Reading a nanobody's interface with a bromodomain protein

The target is a bromodomain-containing protein: MPSRLVVHLLPVLLTTLHLLQANGESPRKKLQRSHRIILMEMESHDDAWPFLEPVNPRLVLGYRKIVKNPMDFLTMREKLLRGGYCSCDEFAADAQLVFDNCQLFNEDTSAVGMAGHSMRKFFESRWLDG

The starting binder is a nanobody: EVQLLESGGGEVQPGGSLRLSCAASGFTVSTYWMSWYRQAPGKQREWVSTISTDRSTHYAESVKGRFTISRDNAKNTLYLQMSSLRAEDTAVYYCAKGKYEGGTYGGAHRDYDYWGQGTLVTVKP

Folding the sequences together gives this model.
Amino acid sequence: MPSRLVVHLLPVLLTTLHLLQANGESPRKKLQRSHRIILMEMESHDDAWPFLEPVNPRLVLGYRKIVKNPMDFLTMREKLLRGGYCSCDEFAADAQLVFDNCQLFNEDTSAVGMAGHSMRKFFESRWLDG
Amino acid sequence: EVQLLESGGGEVQPGGSLRLSCAASGFTVSTYWMSWYRQAPGKQREWVSTISTDRSTHYAESVKGRFTISRDNAKNTLYLQMSSLRAEDTAVYYCAKGKYEGGTYGGAHRDYDYWGQGTLVTVKP
């Protein structure tokens, strides 16, 4: 006759095995941690101020006509929290989109244009681990 | 009518200091983003510094730690305190008023609707 103690231990053992399998850091988990760190550093940068939130097209006239695919650090943060970055290429593409949109809309010698150049240099240096 | 009158330019030795003033009339400086721009001979006019309506300040990388933007609401005047001046700081400096009352975004050149006539800063070689 099977022990009722043995029947109760099987679910615990299966749960323990799942926890042990999850304790090793997967390549995806390592990638998401790296993306969190880099995004946090960009958000904290002195020159991040134009990119912290989506551009409001009611305040920035003509923006929607020039910039077809808006991106910003808050939108990237939200995507990261939903697990939306499955590769480093996807994360880097969104970061570069922020800076490409900035260059498209703003003159290089403007406040936002200069901030965008500064932030791109920071991102590329950090991304290359250099 | 809106007017911006810059003053305080002059000649200075490398490492020296100057304070630029921009006396504003026809609007309240604290309700707009206000900026300093500069133009060296043969170059595009370039952004130097901005003060927002909430007193947040922003600076071009080339001037961070050397220049300080501020405003005096009672005098309706914008300032640029310049220190550790270098030859590359030689330019005509312009005060610029943002277009949008109460706005928080004033980064592009097209976002400024009034400019002063400028004050010359010369840093001797």
């Amino acid at each position: 006759m099977p022990s009722r103690l043995v029947v109760h231990l099987l679910p615990v053992l299966l749960t323990t095995l799942h926890l042990l399998q999850a304790n090793g850091e997967s390549p995806r988990k390592k990638l998401q941690r790296s993306h969190r760190i880099i995004l946090m550093e960009m958000e904290s940068h002195d020159d991040a101020w134009p990119f912290l939130e989506p551009v409001n097209p009611r305040l920035v006239l003509g923006y929607r006509k020039i910039v077809k695919n808006p991106m910003d650090f808050l939108t990237m943060r939200e995507k990261l929290l939903r697990g939306g970055y499955c590769s480093c290429d996807e994360f880097a593409a969104d970061a570069q989109l922020v800076f490409d949109n900035c260059q498209l809309f703003n003159e290089d010698t403007s406040a936002v244009g200069m901030a965008g150049h500064s932030m791109r240099k920071f991102f590329e240096s950090r991304w290359l681990d250099g | 009518e809106v007017q911006l009158l810059e003053s305080g330019g002059g000649e200075v030795q490398p490492g020296g200091s100057l304070r630029l003033s921009c006396a504003a009339s026809g609007f309240t400086v604290s309700t707009y983003w206000m900026s300093w721009y500069r133009q060296a001979p043969g170059k595009q006019r370039e952004w130097v510094s901005t003060i927002s309506t909430d007193r947040s300040t922003h600076y071009a990388e080339s001037v961070k730690g050397r220049f300080t933007i501020s405003r005096d609401n009672a005098k309706n005047t914008l300032y640029l305190q310049m220190s550790s001046l270098r030859a590359e700081d030689t330019a005509v400096y312009y005060c610029a008023k943002g277009k949008y009352e109460g706005g928080t975004y004033g980064g592009a050149h097209r976002d400024y609707d009034y400019w002063g006539q400028g004050t010359l800063v010369t840093v001797k070689p």

The site combines target helices and loops. The binder's Trp33 (CDR1) and His58 (CDR2) rest against target Trp49. Its framework residues 45 to 47 meet target Thr109, and its Lys64 forms a salt bridge with target Asp47. CDR3 lies against target Val60 and the stretch from Phe105 to Val112. Numbering runs sequentially along each chain and follows no antibody scheme.

All structures and changes in binding here are predicted, not measured. Each mutant is built on the running best, initially the starting binder, and compared with it.

Problem: Say we engineer A108S into CDR3. Gain, loss, or no real change in binding?

Solution: A predicted loss. Binder Ala108 only grazes target Asn106 and Ser110, and the serine mutant cannot be placed reliably on the target. Such light contacts do not explain the drop. Alanine stays.

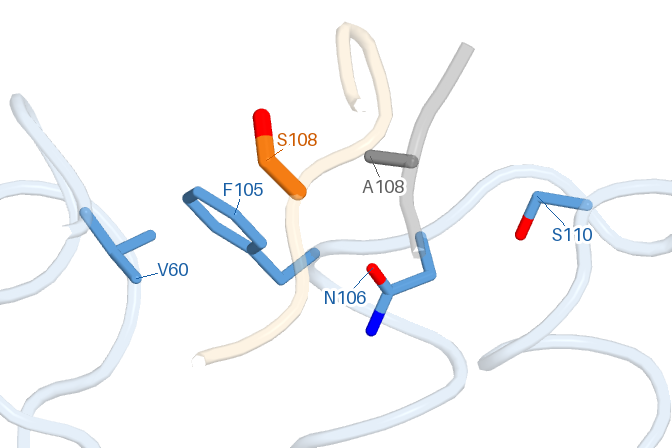
A108S near target Val60, Phe105, Asn106 and Ser110, with the old side chain gray, the new one orange and target residues blue. Throughout, dashed lines are the polar contacts of just the one model drawn; the description keeps to bonds found in a majority of the models.

Problem: Is G106L, in CDR3, likely to hurt the interaction?

Solution: No, it is predicted to help greatly. Binder Gly106 has no lasting contact, whereas Leu106 makes backbone-to-backbone hydrogen bonds with target Ala111 and Val112. Binder Gly107 and Ala108 also engage target Glu107, though binder Arg110 loses its bond to target Phe105. Leucine is less flexible than glycine and may settle the loop into a shape suited to backbone pairing. This becomes the running best.

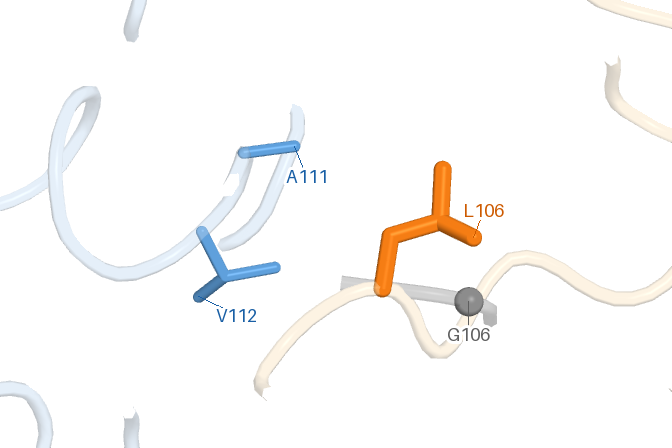
G106L beside target Ala111 and Val112.

Problem: True or false: W33A+L106S would cost the binder some of its binding.

Solution: True, the predicted loss is large. The binder gives up both the ring lying against target Trp49 and the leucine beside target Ala111 and Val112, and no dependable bound arrangement emerges. Either change could be responsible, and neither is kept.

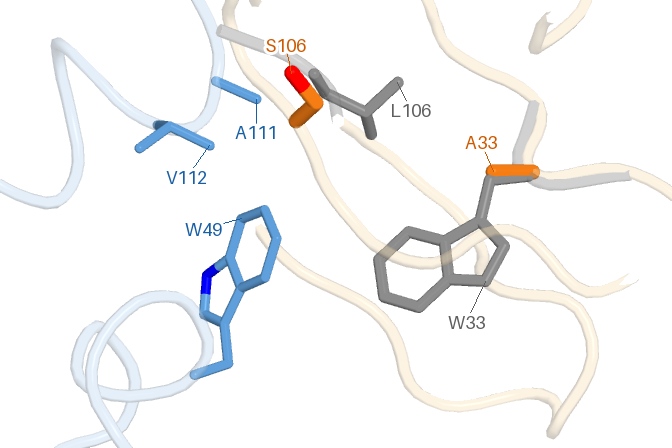
W33A+L106S laid onto the earlier pose, with target Trp49, Ala111 and Val112.

Problem: What is the expected effect of H58I, in CDR2?

Solution: It is expected to diminish binding sharply. In the running best, His58 both presses against target Trp49 and hydrogen-bonds to it. Isoleucine offers neither a flat ring nor a polar group, which may be why the mutant's placement is uncertain. Histidine stays.

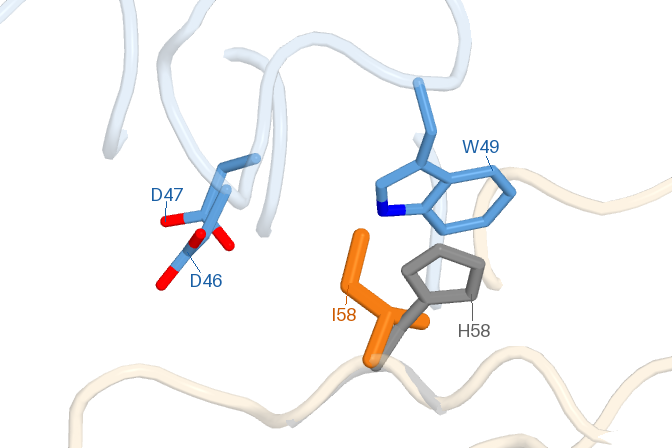
H58I laid onto the earlier pose, with target Asp46, Asp47 and Trp49.

Problem: Would G107A, in CDR3, strengthen the binder's grip?

Solution: No, the modelled grip weakens. The backbone of binder Gly107 bonds to target Glu107 and Ser110, while alanine merely brushes target Ser110 and Val112. Binder Leu106 also loses its bond to Val112, and binder Ala108 and His109 lose contacts with Glu107. The loop may need glycine's small size or backbone freedom here, and Gly107 stays.

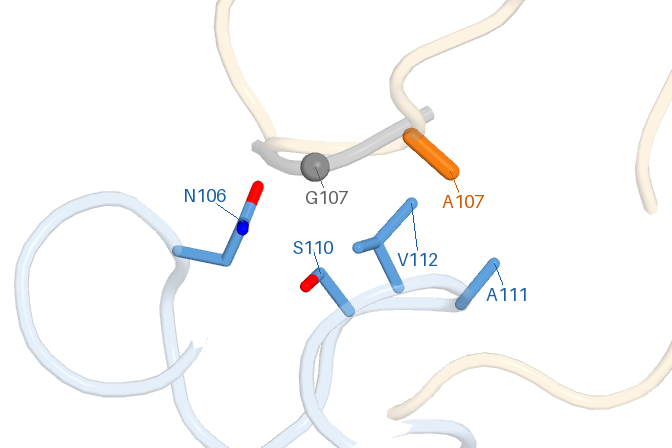
G107A among target Asn106, Ser110, Ala111 and Val112.

Problem: Say we put A108S into the binder that now carries Leu106. Gain, loss, or no real change?

Solution: A predicted gain. Alanine and serine both lie against target Glu107, so the contacts offer no clear reason. The same change hurts in the starting binder, which suggests that Leu106 gives this position surroundings better suited to a hydroxyl. Ser108 joins the running best.

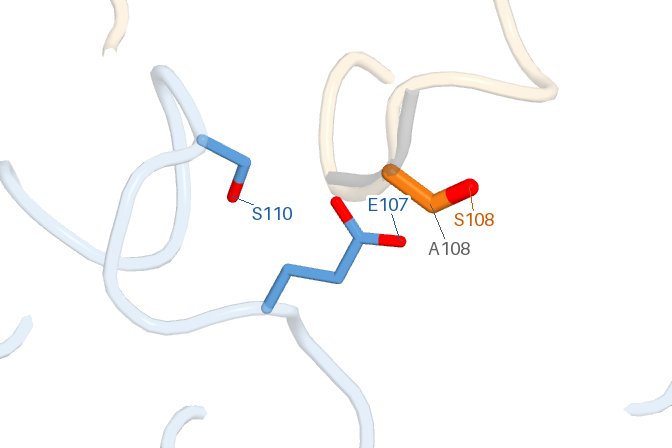
A108S beside target Glu107 and Ser110.

Problem: Is H58V likely to hurt the interaction?

Solution: Yes, it is predicted to hurt badly. Valine replaces the ring that touches and hydrogen-bonds to target Trp49, and no trustworthy complex results. As with isoleucine, a branched hydrocarbon seems a poor substitute for a polar ring. The binder keeps His58.

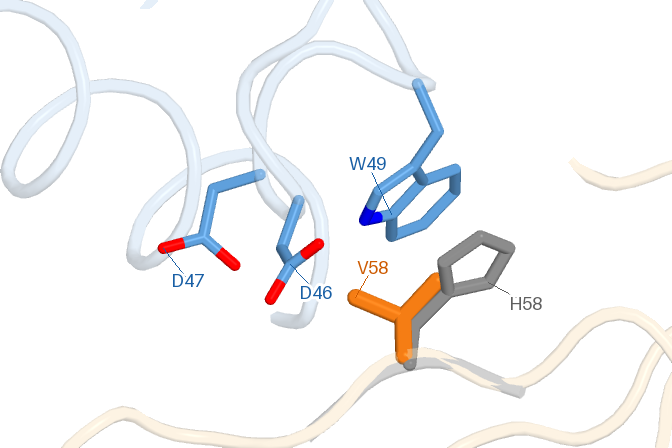
H58V laid onto the earlier pose, with target Asp46, Asp47 and Trp49.

Problem: True or false: T50E+Y105P would cost some binding.

Solution: True, much of the predicted binding is lost. Binder Thr50, in CDR2, scarcely reaches target Ala111, but binder Tyr105, in CDR3, nestles among target Val55, Val60, Phe105, Asn106 and Val112 and hydrogen-bonds to Asn106. The mutant has no reliable placement. Losing that ring is a plausible cause, although the new charge at position 50 could also matter. Both changes are dropped.

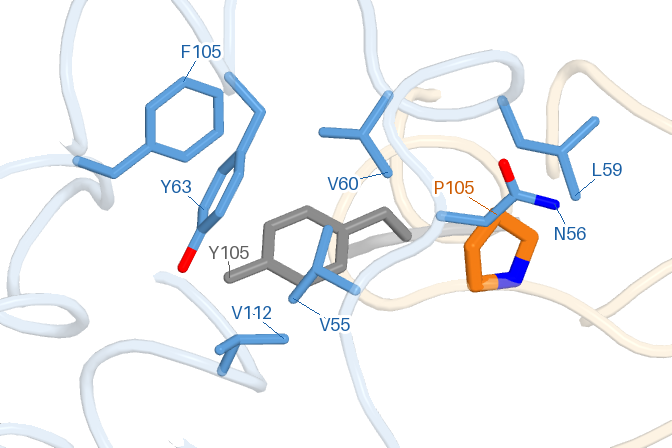
Y105P laid onto the earlier pose, with target residues including Val55, Val60, Tyr63, Phe105 and Val112.

Problem: In short, what should G103Y+H109S, both in CDR3, do to binding?

Solution: They are expected to enhance it. Binder Tyr103 reaches target Leu59, a hydrophobic partner that glycine leaves unused. Binder Ser109 keeps the backbone hydrogen bond to target Glu107 but lacks histidine's additional bond, and binder Gln44 gains contact with target Thr109. The credit cannot be divided, and both changes enter the running best.

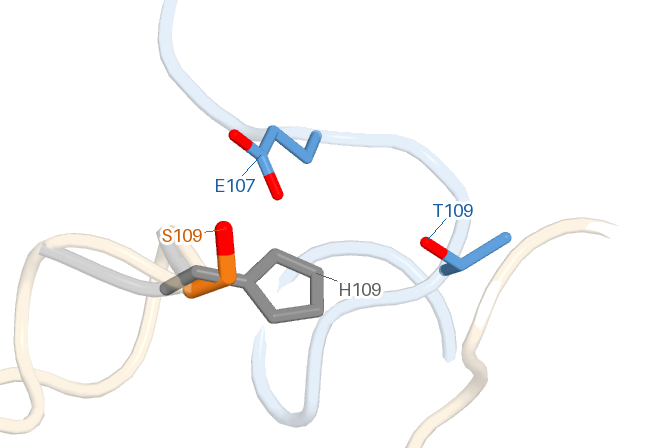
H109S beside target Glu107 and Thr109.

Problem: Would Y59K, in CDR2, strengthen the grip?

Solution: No, predicted binding stays roughly where it was. Tyrosine and lysine alike only skim target Asp47, and the added positive charge forms no salt bridge. The running best keeps Tyr59.

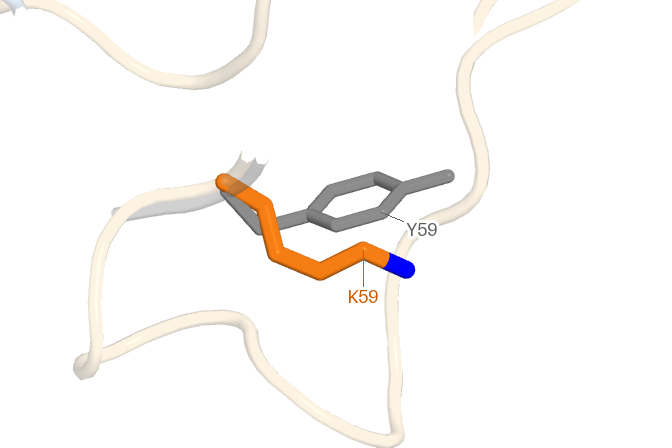
Y59K, with no target residue close enough to draw.

Problem: Say we introduce L106V+G107S. Gain, loss, or no real change?

Solution: A large predicted loss. Binder Val106 keeps the backbone bond to target Val112 but not the one to Ala111. Binder Ser107 retains glycine's bonds and adds contact with target Phe105 and Asn106. Meanwhile, binder Ser108 loses the hydrogen bond to target Glu107 that it makes in the running best, and binder Gln44 leaves target Thr109. Either change may distort the loop, and neither is kept.

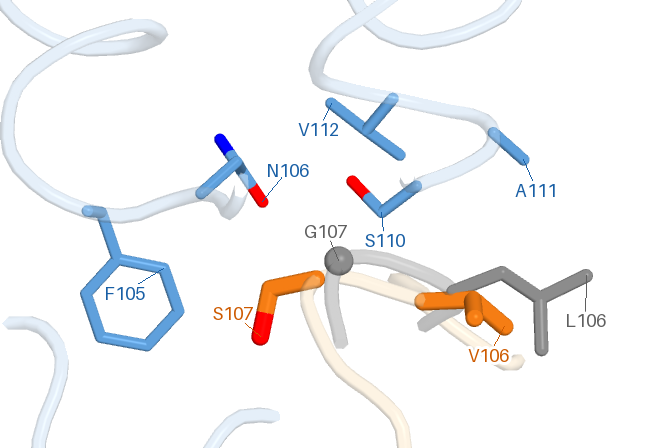
L106V+G107S among target Phe105, Asn106, Ser110, Ala111 and Val112.

Problem: Is G107R likely to harm the interaction?

Solution: Yes, the predicted harm is severe. Arginine preserves glycine's backbone bonds and touches target Val60, Phe105 and Asn106. However, binder Tyr105 loses its packing against Asn106, and binder Ser108 its bond to target Glu107. A side chain here appears to disturb its neighbours, even when it adds contacts of its own. Glycine stays.

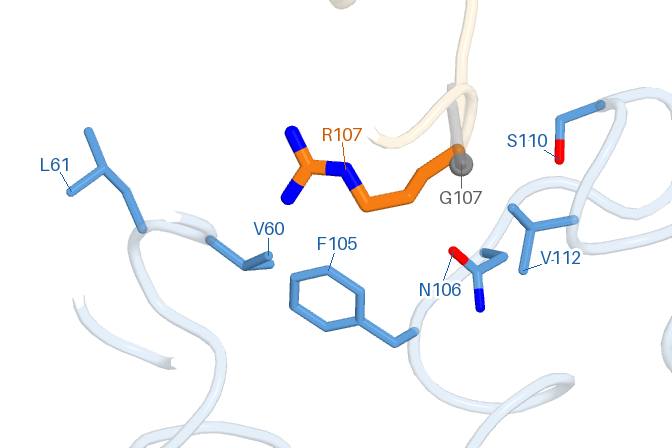
G107R with target residues including Val60, Phe105 and Asn106.

Problem: True or false: S109G would cost some binding.

Solution: False, predicted binding is retained. Glycine makes the same backbone hydrogen bond to target Glu107, so the serine side chain appears dispensable. With no clear gain, the running best keeps Ser109.

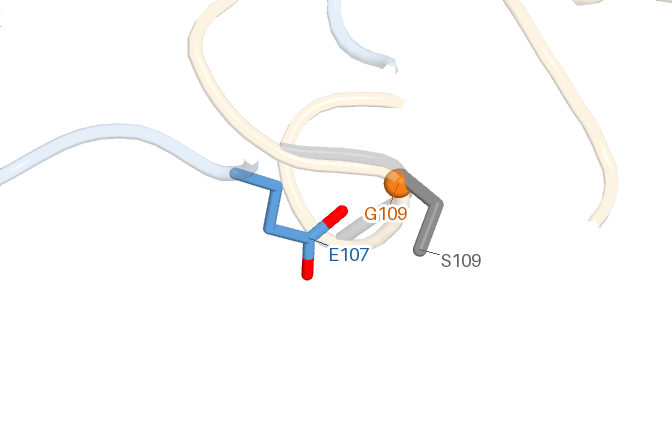
S109G beside target Glu107.

Problem: What is the expected effect of L106I?

Solution: It is expected to diminish binding greatly. Isoleucine still touches target Ala111 and also reaches target Trp49, but of leucine's backbone bonds only the one to Val112 survives. Binder Ser109 gains a bond to target Glu107, while binder Gln44 loses touch with target Thr109. Isoleucine, like valine, branches next to the backbone, which may hinder pairing with Ala111. Leucine stays.

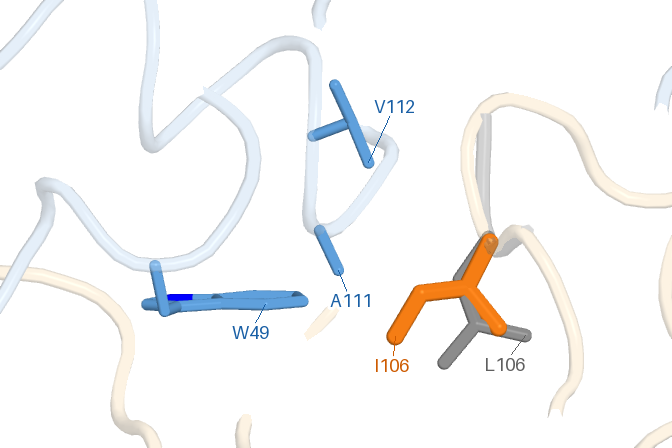
L106I with target Trp49, Ala111 and Val112.

Problem: Would Y59H tighten the binder's hold?

Solution: No, computed binding is about the same. Histidine, like tyrosine and lysine, makes only glancing contact with target Asp47, suggesting a tolerant position at the rim. The change is not kept.

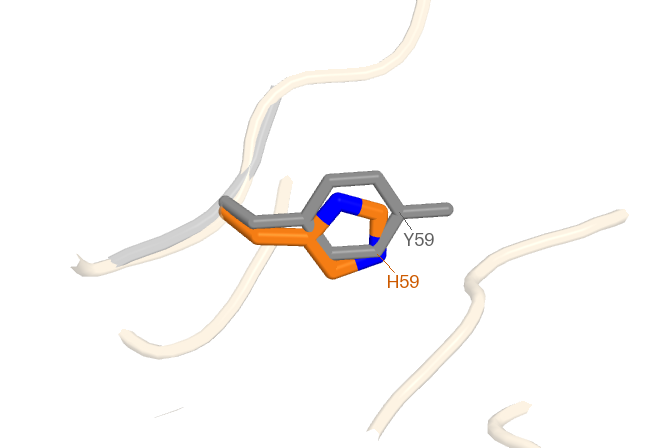
Y59H, with no target residue near enough to show.

Problem: Say we engineer R110E into CDR3. Gain, loss, or no real change?

Solution: No real change is predicted. Binder Arg110 forms a salt bridge with target Glu107, whereas glutamate has no stable target contact. The bridge apparently contributes little, as is common for charge pairs exposed to water. Arginine stays.

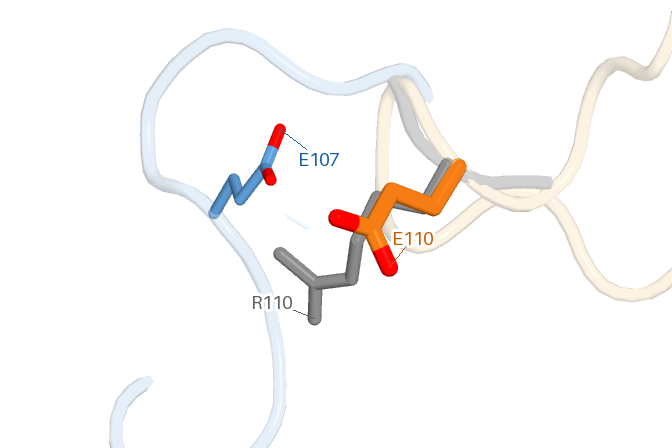
R110E near target Glu107.

The overall best carries G103Y+G106L+A108S+H109S and is predicted to bind far better than the start, with a confidently modelled interface.

Its sequence is: EVQLLESGGGEVQPGGSLRLSCAASGFTVSTYWMSWYRQAPGKQREWVSTISTDRSTHYAESVKGRFTISRDNAKNTLYLQMSSLRAEDTAVYYCAKGKYEGYTYLGSSRDYDYWGQGTLVTVKP

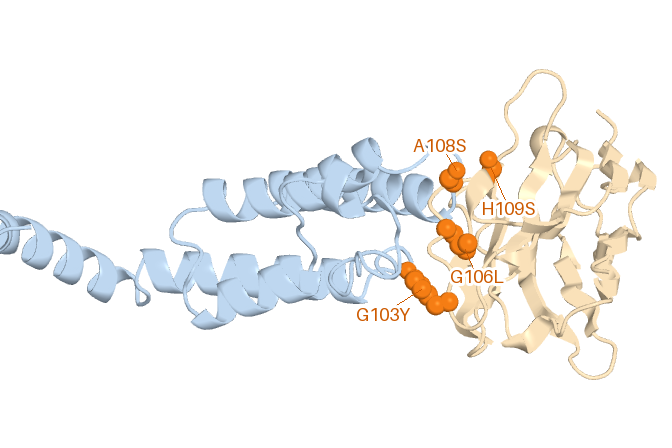
The whole final complex, with the target pale blue, the binder pale orange and the side chains that differ from the start as orange spheres.

Against this target, the predictions favor a CDR3 whose backbone bonds to target Glu107, Ser110, Ala111 and Val112. On the binder, that means leucine at 106, glycine at 107 and, once the leucine is present, serine at 108. They also favor histidine at binder position 58, facing target Trp49. The binder's aromatic Trp33, Tyr103 and Tyr105 cover hydrophobic target surfaces and look worth keeping, although none is tested alone. Its framework contacts with target Thr109 and Asp47 persist but are untested.

Binder positions 59, 109 and 110 tolerate the alternatives tried. The predictions disfavor glycine or a side chain branched next to the backbone at 106, anything larger than glycine at 107, and branched hydrocarbons at 58.